The target is a DUF732 domain-containing protein from Rhodococcus. Its binding site is a mostly helical surface where nonpolar side chains lie among polar and charged ones.

Target sequence: MAIVLGVMFLSACGSDDSAAPEATPTTTAAPTTTKKLTGDDLFVQELRNGGIFPTTSQVPLLTPLARQTCSALASTTLPDDQKFDKMVELSMILGAGKNIFDNQVTAEAYMKASIAAYCPQYLALIPA

The binder is a nanobody of 120 residues, with binding loops CDR1, CDR2 and CDR3.

Starting sequence: QLQLQESGPGLVKPSETLSLTCTVSGGPIITWLYLWGWIRQPPGKGLEWIGHILLIASTKYNPSLENRVTISVDTSKNQFSLKLSSVTAADTAVYYCARIHYETRRIDHRGQGTLVTVSS

In silico complex, binder last:
């Protein structure tokens, strides 16, 4: 009876604990990296998430200024609590001038997309 | 550092089109919060605003000139341009290109200026 405990099924216990190896990780620890959208592709995705659906010919009308968002936010003398609203105001001028969007909600979506795609360190400027 | 430089012919015949280009170096012409504009100073007179462009898509001109003036941008060359049609001797002036702060309307950078003489 001592077989008993075969005490040791110890091996079993041990194995299970050291089955870690099998967890195995290893060989099958496939990288979890996924491709991230960046730059213009992310910008277009964020525009669409915000309800702006530009045509292929409209995208180049929107991206040049969006790419300059970080330098604008870094260089302006406006207080931080005014930066987003001012950029939304200018975004509405752009959208109306290009005949792509013409209201506050879509102008906010444009600036959110611009920050997310080209200047994510300034995401905190977006009002809740 | 940001620099602006005017270029173009210094002599233009009456009734022809005055054409100037401003080359911007040290920073992109496509920018937020700034206007790109043209001003001039006729001999013995004060500065006169000609016009400016905002966000490369929106232009505004001095009402006294608006029928004759066009401001345009070439983003690939980082340049903006002035065309003033049907010139007369009254259009003789030193022409300056400028970057203007959108909110204050103050010039923060200006070119050296180029004299354009309208003469036969």
């Amino acid at each position: 009876m001592a077989i008993v405990l075969g005490v040791m099924f110890l091996s079993a216990c041990g194995s299970d604990d050291s089955a870690a190896p099998e967890a195995t990780p290893t060989t099958t620890a496939a990288p979890t990296t996924t491709k991230k959208l960046t730059g213009d592709d992310l910008f277009v995705q964020e525009l669409r998430n915000g309800g702006i659906f530009p045509t292929t010919s409209q995208v180049p009308l929107l991206t040049p200024l969006a790419r300059q968002t970080c330098s604008a936010l870094a260089s302006t003398t406006l207080p931080d609590d005014q930066k987003f609203d001012k950029m939304v105001e200018l975004s509405m001028i752009l959208g109306a001038g290009k005949n792509i969007f013409d209201n506050q909600v879509t102008a906010e979506a444009y600036m959110k997309a611009s920050i997310a795609a080209y200047c994510p360190q300034y995401l905190a400027l977006i009002p809740a | 550092q940001l620099q602006l430089q005017e270029s173009g012919p210094g002599l233009v015949k009456p009734s022809e089109t005055l054409s100037l280009t401003c080359t911007v170096s040290g920073g992109p012409i496509i920018t937020w919060l700034y206007l790109w504009g043209w001003i001039r100073q006729p001999p013995g007179k004060g500065l006169e605003w000609i016009g400016h462009i905002l966000l490369i898509a929106s232009t505004k001109y001095n009402p006294s000139l608006e029928n004759r003036v066009t401001i345009s941008v070439d983003t690939s060359k980082n340049q903006f341009s002035l065309k003033l049609s049907s010139v007369t001797a009254a259009d003789t002036a030193v022409y300056y290109c400028a970057r203007i702060h959108y909110e204050t309307r103050r010039i923060d950078h200006r070119g050296q200026g180029t004299l354009v003489t309208v003469s036969s």

All structures here are computed, so every effect on binding is a prediction rather than a measurement. Each mutant is compared with its parent, the best design so far. Numbering is sequential along each chain and follows no antibody scheme.

## Glu103 to Asp

The binder's Glu103, in CDR3, forms a salt bridge with the target's Lys86. Shortening it to Asp gives a predicted loss, and the parent stays. Asp103 instead hydrogen-bonds to target Thr76 and the backbone of Thr77. These bonds, and new ones from CDR1 to target Gln68, apparently do not repay the lost charge pair.

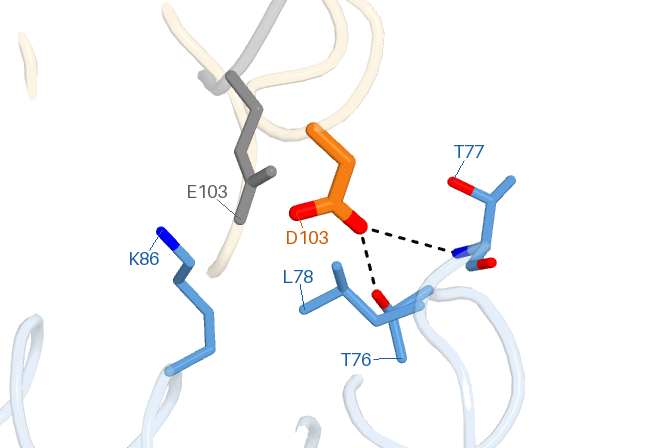
Glu103 (gray) to Asp (orange), with target Thr76, Thr77, Leu78 and Lys86 in blue. Each close-up shows one of several predicted models, with close polar atoms joined by dashes; the text counts only contacts that most of the models share.

## Ile56 to Phe, Ala57 to Gly, His101 to Tyr

Of these binder residues, only Ala57 touches the target steadily, at Lys98. The swaps are predicted to destabilize the complex greatly and are dropped. The mutant has no reliable placement on the target, so contacts cannot explain the loss.

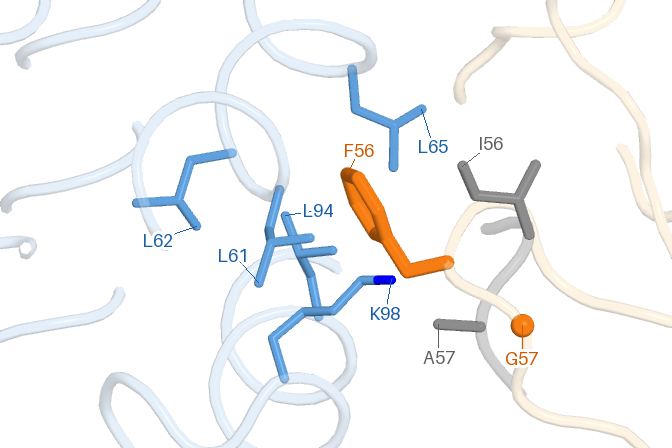
Ile56 to Phe and Ala57 to Gly, overlaid on the parent's pose near target Leu65, Leu94 and Lys98.

## Ile30 to Met, Thr31 to Ile, Tyr102 to Asn

The binder's Ile30 rests against target Pro64 and Leu65, while Thr31 grazes Leu65 and Tyr102 lies on Leu90. Replacing all three is expected to hurt badly, so the parent stands. No convincing bound arrangement emerges, and no single swap can be blamed.

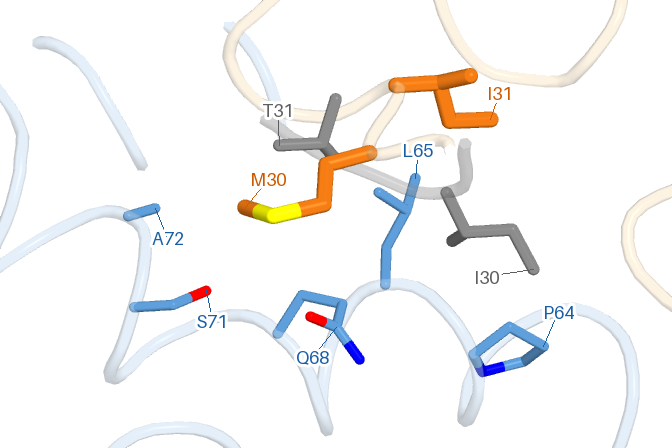
Ile30 to Met and Thr31 to Ile, overlaid on the parent's pose near target Pro64, Leu65 and Gln68.

## Leu33 to Tyr, Ala57 to Glu, Glu103 to Phe

In the parent, Leu33 touches target Thr76 and Leu90, Ala57 meets Lys98, and Glu103 pairs with Lys86. The predicted loss is large, and none of the swaps is kept. The binding geometry is uncertain, though Phe cannot form the salt bridge, which may contribute.

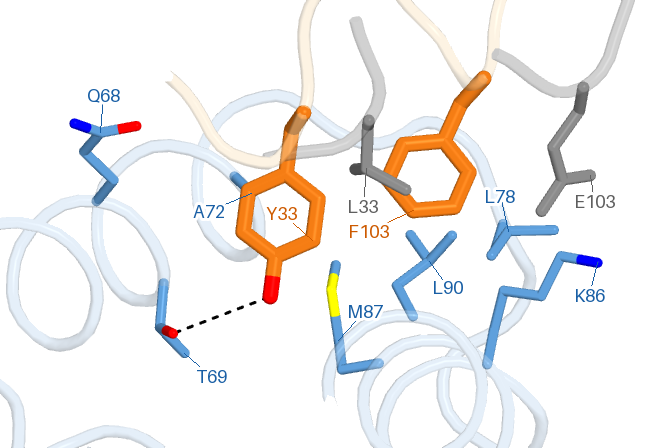
Leu33 to Tyr and Glu103 to Phe, with target Ala72, Leu78, Lys86 and Leu90.

## Ile30 to Val, Leu33 to Trp

Both swaps fall in CDR1, where Ile30 contacts target Pro64 and Leu65, and Leu33 contacts Thr76 and Leu90. Together they bring a predicted gain, and this mutant becomes the parent.

Val30 keeps the same partners. Trp33 retains those of leucine, reaches target Ala72, Leu78, Lys86 and Met87, and hydrogen-bonds to the backbone of Ala72. Its indole ring offers both a broad nonpolar face and an NH donor, a plausible source of the gain, although the swap is not tested alone.

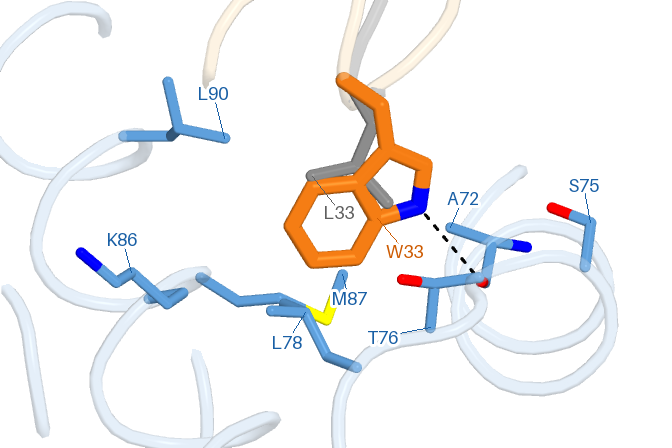
Leu33 to Trp, with target Ala72, Thr76, Leu78, Lys86, Met87 and Leu90.

## Ile29 to Val, Val30 to Ile, Ile56 to Gly

The binder's Ile29 has no lasting contact, Val30 lies against target Pro64 and Leu65, and the backbone of Ile56 now hydrogen-bonds to target Lys98. The combination is predicted to stabilize the complex, and all three swaps carry forward.

Val29 stays out of contact, and Gly56 keeps the bond to Lys98. Thr31 and the backbone of the restored Ile30 gain hydrogen bonds to target Gln68. The loops may seat better, but the credit cannot be divided among the swaps.

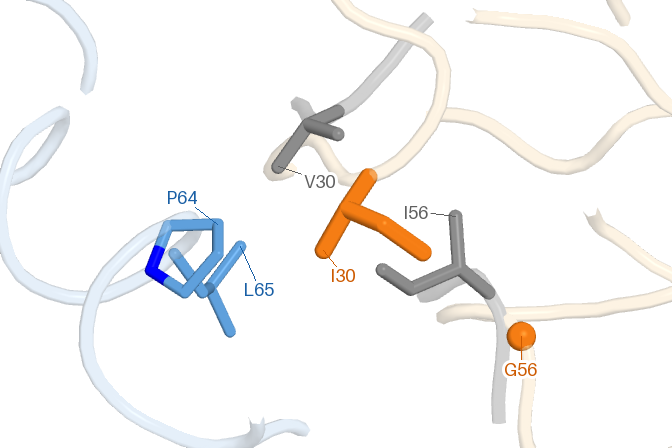
Val30 to Ile and Ile56 to Gly, with target Pro64 and Leu65.

## Trp32 to Leu

Trp32 of CDR1 sits among target Leu65, Gln68, Ala72, Met87, Leu90 and Met111, and hydrogen-bonds to the backbone of Leu65. Leucine brings a large predicted loss and is discarded. The model finds no dependable complex, probably because leucine can neither fill this space nor donate the hydrogen bond.

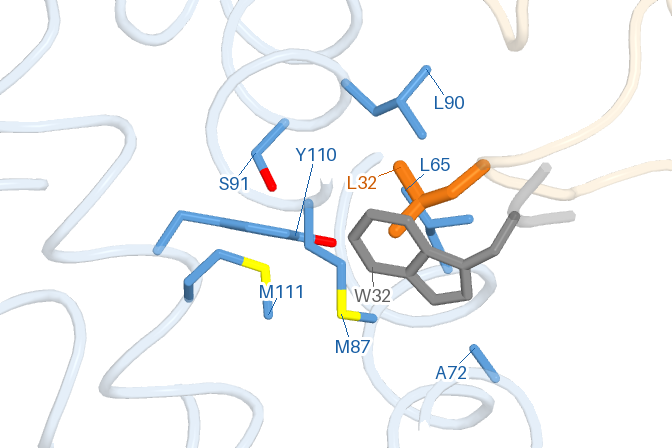
Trp32 to Leu, overlaid on the parent's pose near target Leu65, Ala72, Met87 and Met111.

## Pro28 to Ala, Leu54 to Pro, Tyr102 to Arg

The binder's Pro28 touches target Gln68, and Leu54 covers Leu90 and Ile93. Its Tyr102 lies on Leu90 and now hydrogen-bonds to target Glu89. These swaps are expected to hurt greatly, leaving the parent in place. The nanobody docks differently: Ala28 brushes target Leu37 and Leu42, while Pro54 and Arg102 find no steady partner. Poorer packing around Leu90 may underlie the move.

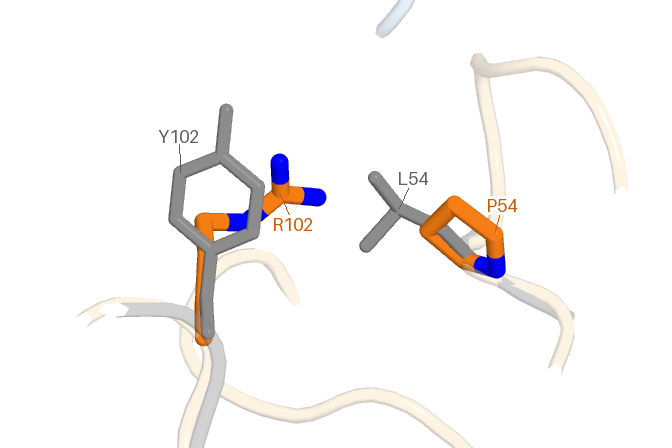
Tyr102 to Arg and Leu54 to Pro, with the parent overlaid on the mutant's pose.

## Trp33 to Tyr

The binder's Trp33 spans the patch around target Leu78 and Leu90 and bonds to the backbone of Ala72. Tyrosine is predicted to destabilize the complex strongly, so Trp stays. Tyr33 preserves most of the packing but loses Leu78 and the backbone bond, and binder Tyr102 loses its bond to Glu89. An aromatic ring alone seems insufficient without the indole's reach and donor position.

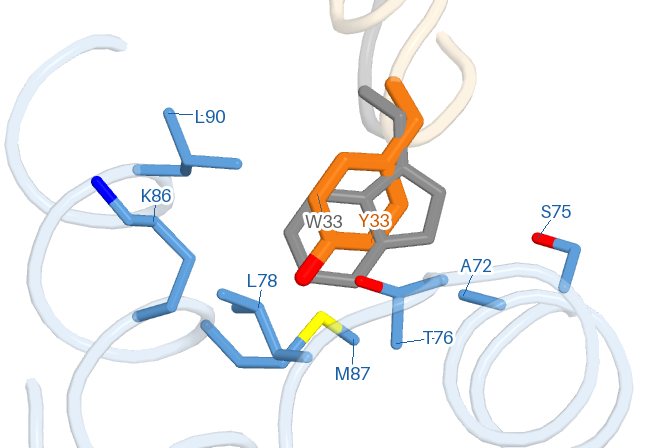
Trp33 to Tyr, with target Ala72, Thr76, Leu78 and Leu90.

## Trp33 to Asp

The same tryptophan, lying against target Ala72, Met87 and Leu90, gives way to a small acid. A large predicted loss follows, and the parent remains. No clear binding mode is found; a short, charged side chain presumably suits this largely nonpolar patch poorly.

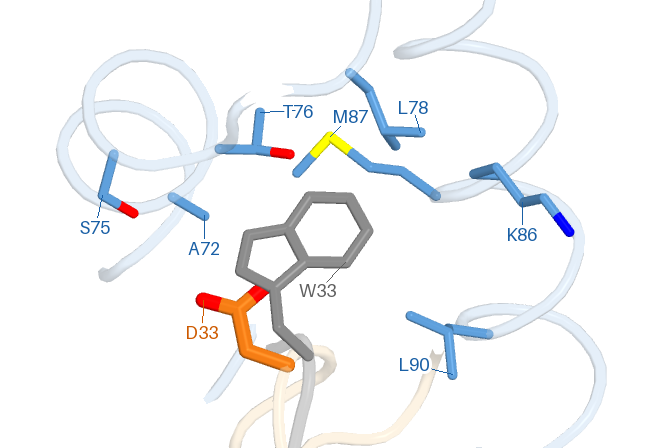
Trp33 to Asp, overlaid on the parent's pose near target Ala72, Lys86, Met87 and Leu90.

## Trp33 to Tyr, Gly56 to Asp, Tyr102 to His

These binder residues hydrogen-bond to target Ala72, Lys98 and Glu89, respectively. Changing them together is expected to hurt severely, and the mutant is set aside. Its placement is unresolved. Tyr33 is costly even alone, so little can be inferred about the other swaps.

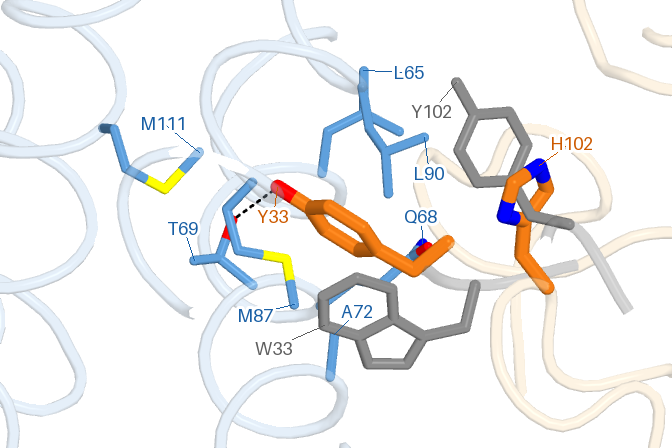
Trp33 to Tyr and Tyr102 to His, with target Leu65, Ala72, Met87 and Leu90.

## Leu55 to Tyr

Leu55 of CDR2 nestles among target Leu65, Leu90, Ile93 and Leu94. With tyrosine the predicted loss is large, and leucine is retained. Tyr55 keeps only Leu65 and Leu94, suggesting that a long, flat ring fits this aliphatic cluster less well than leucine's branched tip.

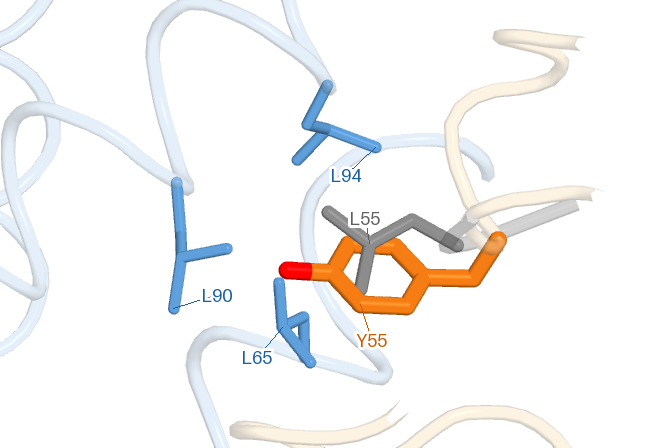
Leu55 to Tyr, with the parent overlaid on the mutant's pose near target Leu65, Leu90 and Leu94.

## Trp32 to Met

Methionine replaces the binder tryptophan that bonds to target Leu65 and contacts Met87 and Met111. The swap is predicted to destabilize the complex sharply and is not kept. As with leucine, no trustworthy pose results, so a nonpolar chain without the indole's bulk and NH appears inadequate.

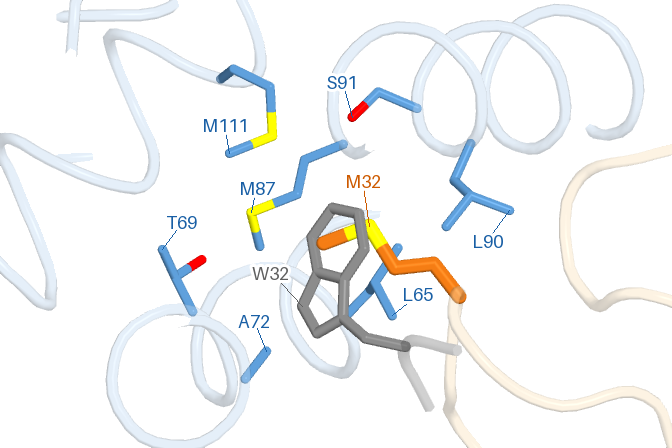
Trp32 to Met, overlaid on the parent's pose near target Leu65, Met87, Leu90 and Met111.

## Thr31 to Ala

Thr31 of CDR1 hydrogen-bonds to target Gln68. Alanine leaves predicted binding about the same, and the parent keeps threonine. Ala31 only skims Leu65 and Gln68. The lost bond seems to be worth little, perhaps because water can replace it.

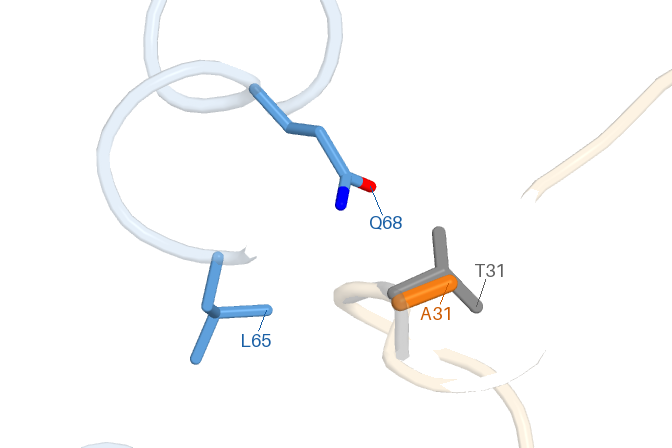
Thr31 to Ala, with target Leu65 and Gln68.

## Leu54 to Lys, Gly56 to Val

In CDR2, Leu54 lies on target Leu90 and Ile93, and the Gly56 backbone bonds to Lys98. The pair of swaps gives a large predicted loss and is dropped. Without a credible bound structure the cause is open: lysine may bring charge onto a nonpolar surface, or valine may strain the loop.

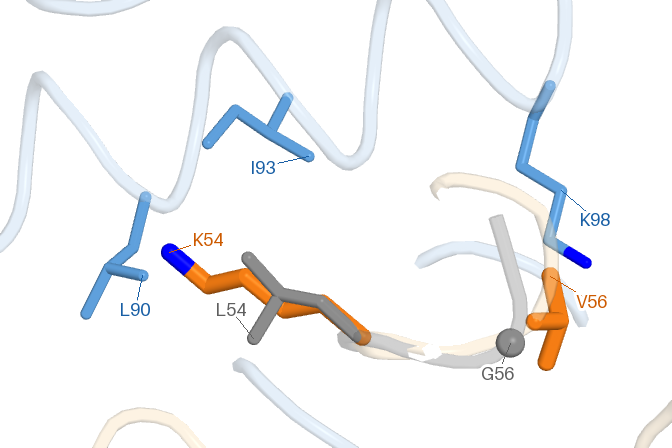
Leu54 to Lys and Gly56 to Val, overlaid on the parent's pose near target Leu90, Ile93 and Lys98.

## Tyr102 to Ile

Tyr102 of CDR3 contacts target Leu90 and hydrogen-bonds to Glu89. Isoleucine is expected to help, and the mutant becomes the parent. Ile102 keeps Leu90 and gives up the bond. Elsewhere, binder Ser58 gains contact with target Ile93, while binder Leu55 loses Leu94. Compact nonpolar packing may matter more here than the polar bond, though the contacts do not fully explain the gain.

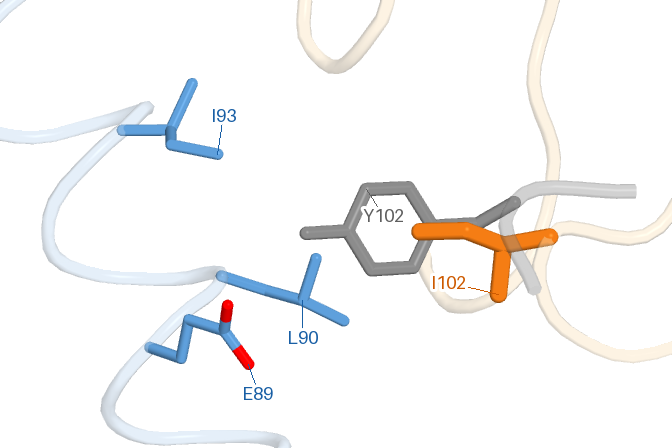
Tyr102 to Ile, with target Glu89, Leu90 and Ile93.

## Pro28 to Leu, Thr31 to Val, Leu55 to Val

The binder's Pro28 grazes target Gln68, Thr31 bonds to it, and Leu55 contacts target Leu65, Leu90 and Ile93. The swaps are expected to hurt greatly, and the parent stays. Leu28 reaches target Pro64, but both valines make only faint contact, and binder Leu54 and Ser58 lose Leu90 and Ile93, respectively. Since position 31 tolerates alanine, shortening Leu55 is a likely but unproven cause.

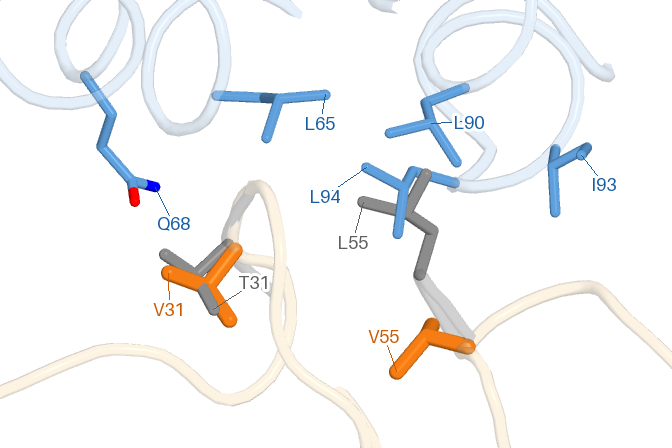
Leu55 to Val and Thr31 to Val, with target Leu65, Gln68, Leu90, Ile93 and Leu94.

## What the target wants

The best design is the Tyr102 to Ile mutant, which also carries Ile29 to Val, Leu33 to Trp and Ile56 to Gly. Its predicted gain over the start is large, and its interface is modeled with confidence.

Final sequence: QLQLQESGPGLVKPSETLSLTCTVSGGPVITWWYLWGWIRQPPGKGLEWIGHILLGASTKYNPSLENRVTISVDTSKNQFSLKLSSVTAADTAVYYCARIHIETRRIDHRGQGTLVTVSS

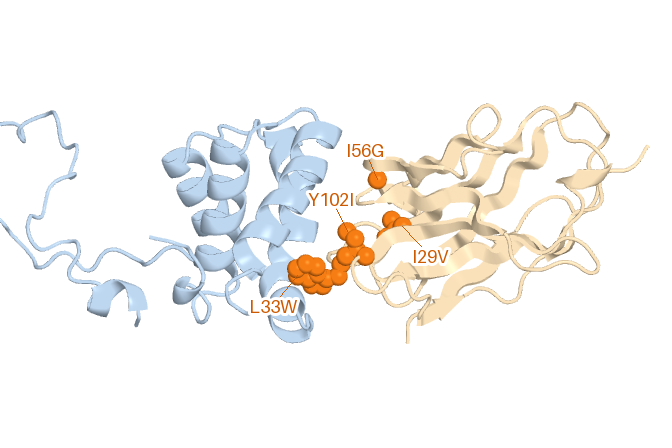
The final complex, with the target pale blue, the binder pale orange and side chains that differ from the start as orange spheres.

The predictions favor tryptophan at binder positions 32 and 33, each combining broad packing with a hydrogen bond to the target's backbone. Around target Leu90 and Ile93 they favor medium-sized aliphatic side chains: leucine at 54 and 55, and isoleucine at 102. Glutamate at 103 has the reach to pair with target Lys86. Position 56 bonds through its backbone and accepts glycine, while the hydrogen bond from position 31 appears dispensable.

They argue against smaller replacements for either tryptophan, tyrosine at 55 and a shorter acid at 103. Valine at 55, and charge or proline at 54, also look unfavorable, though that evidence comes only from combined swaps.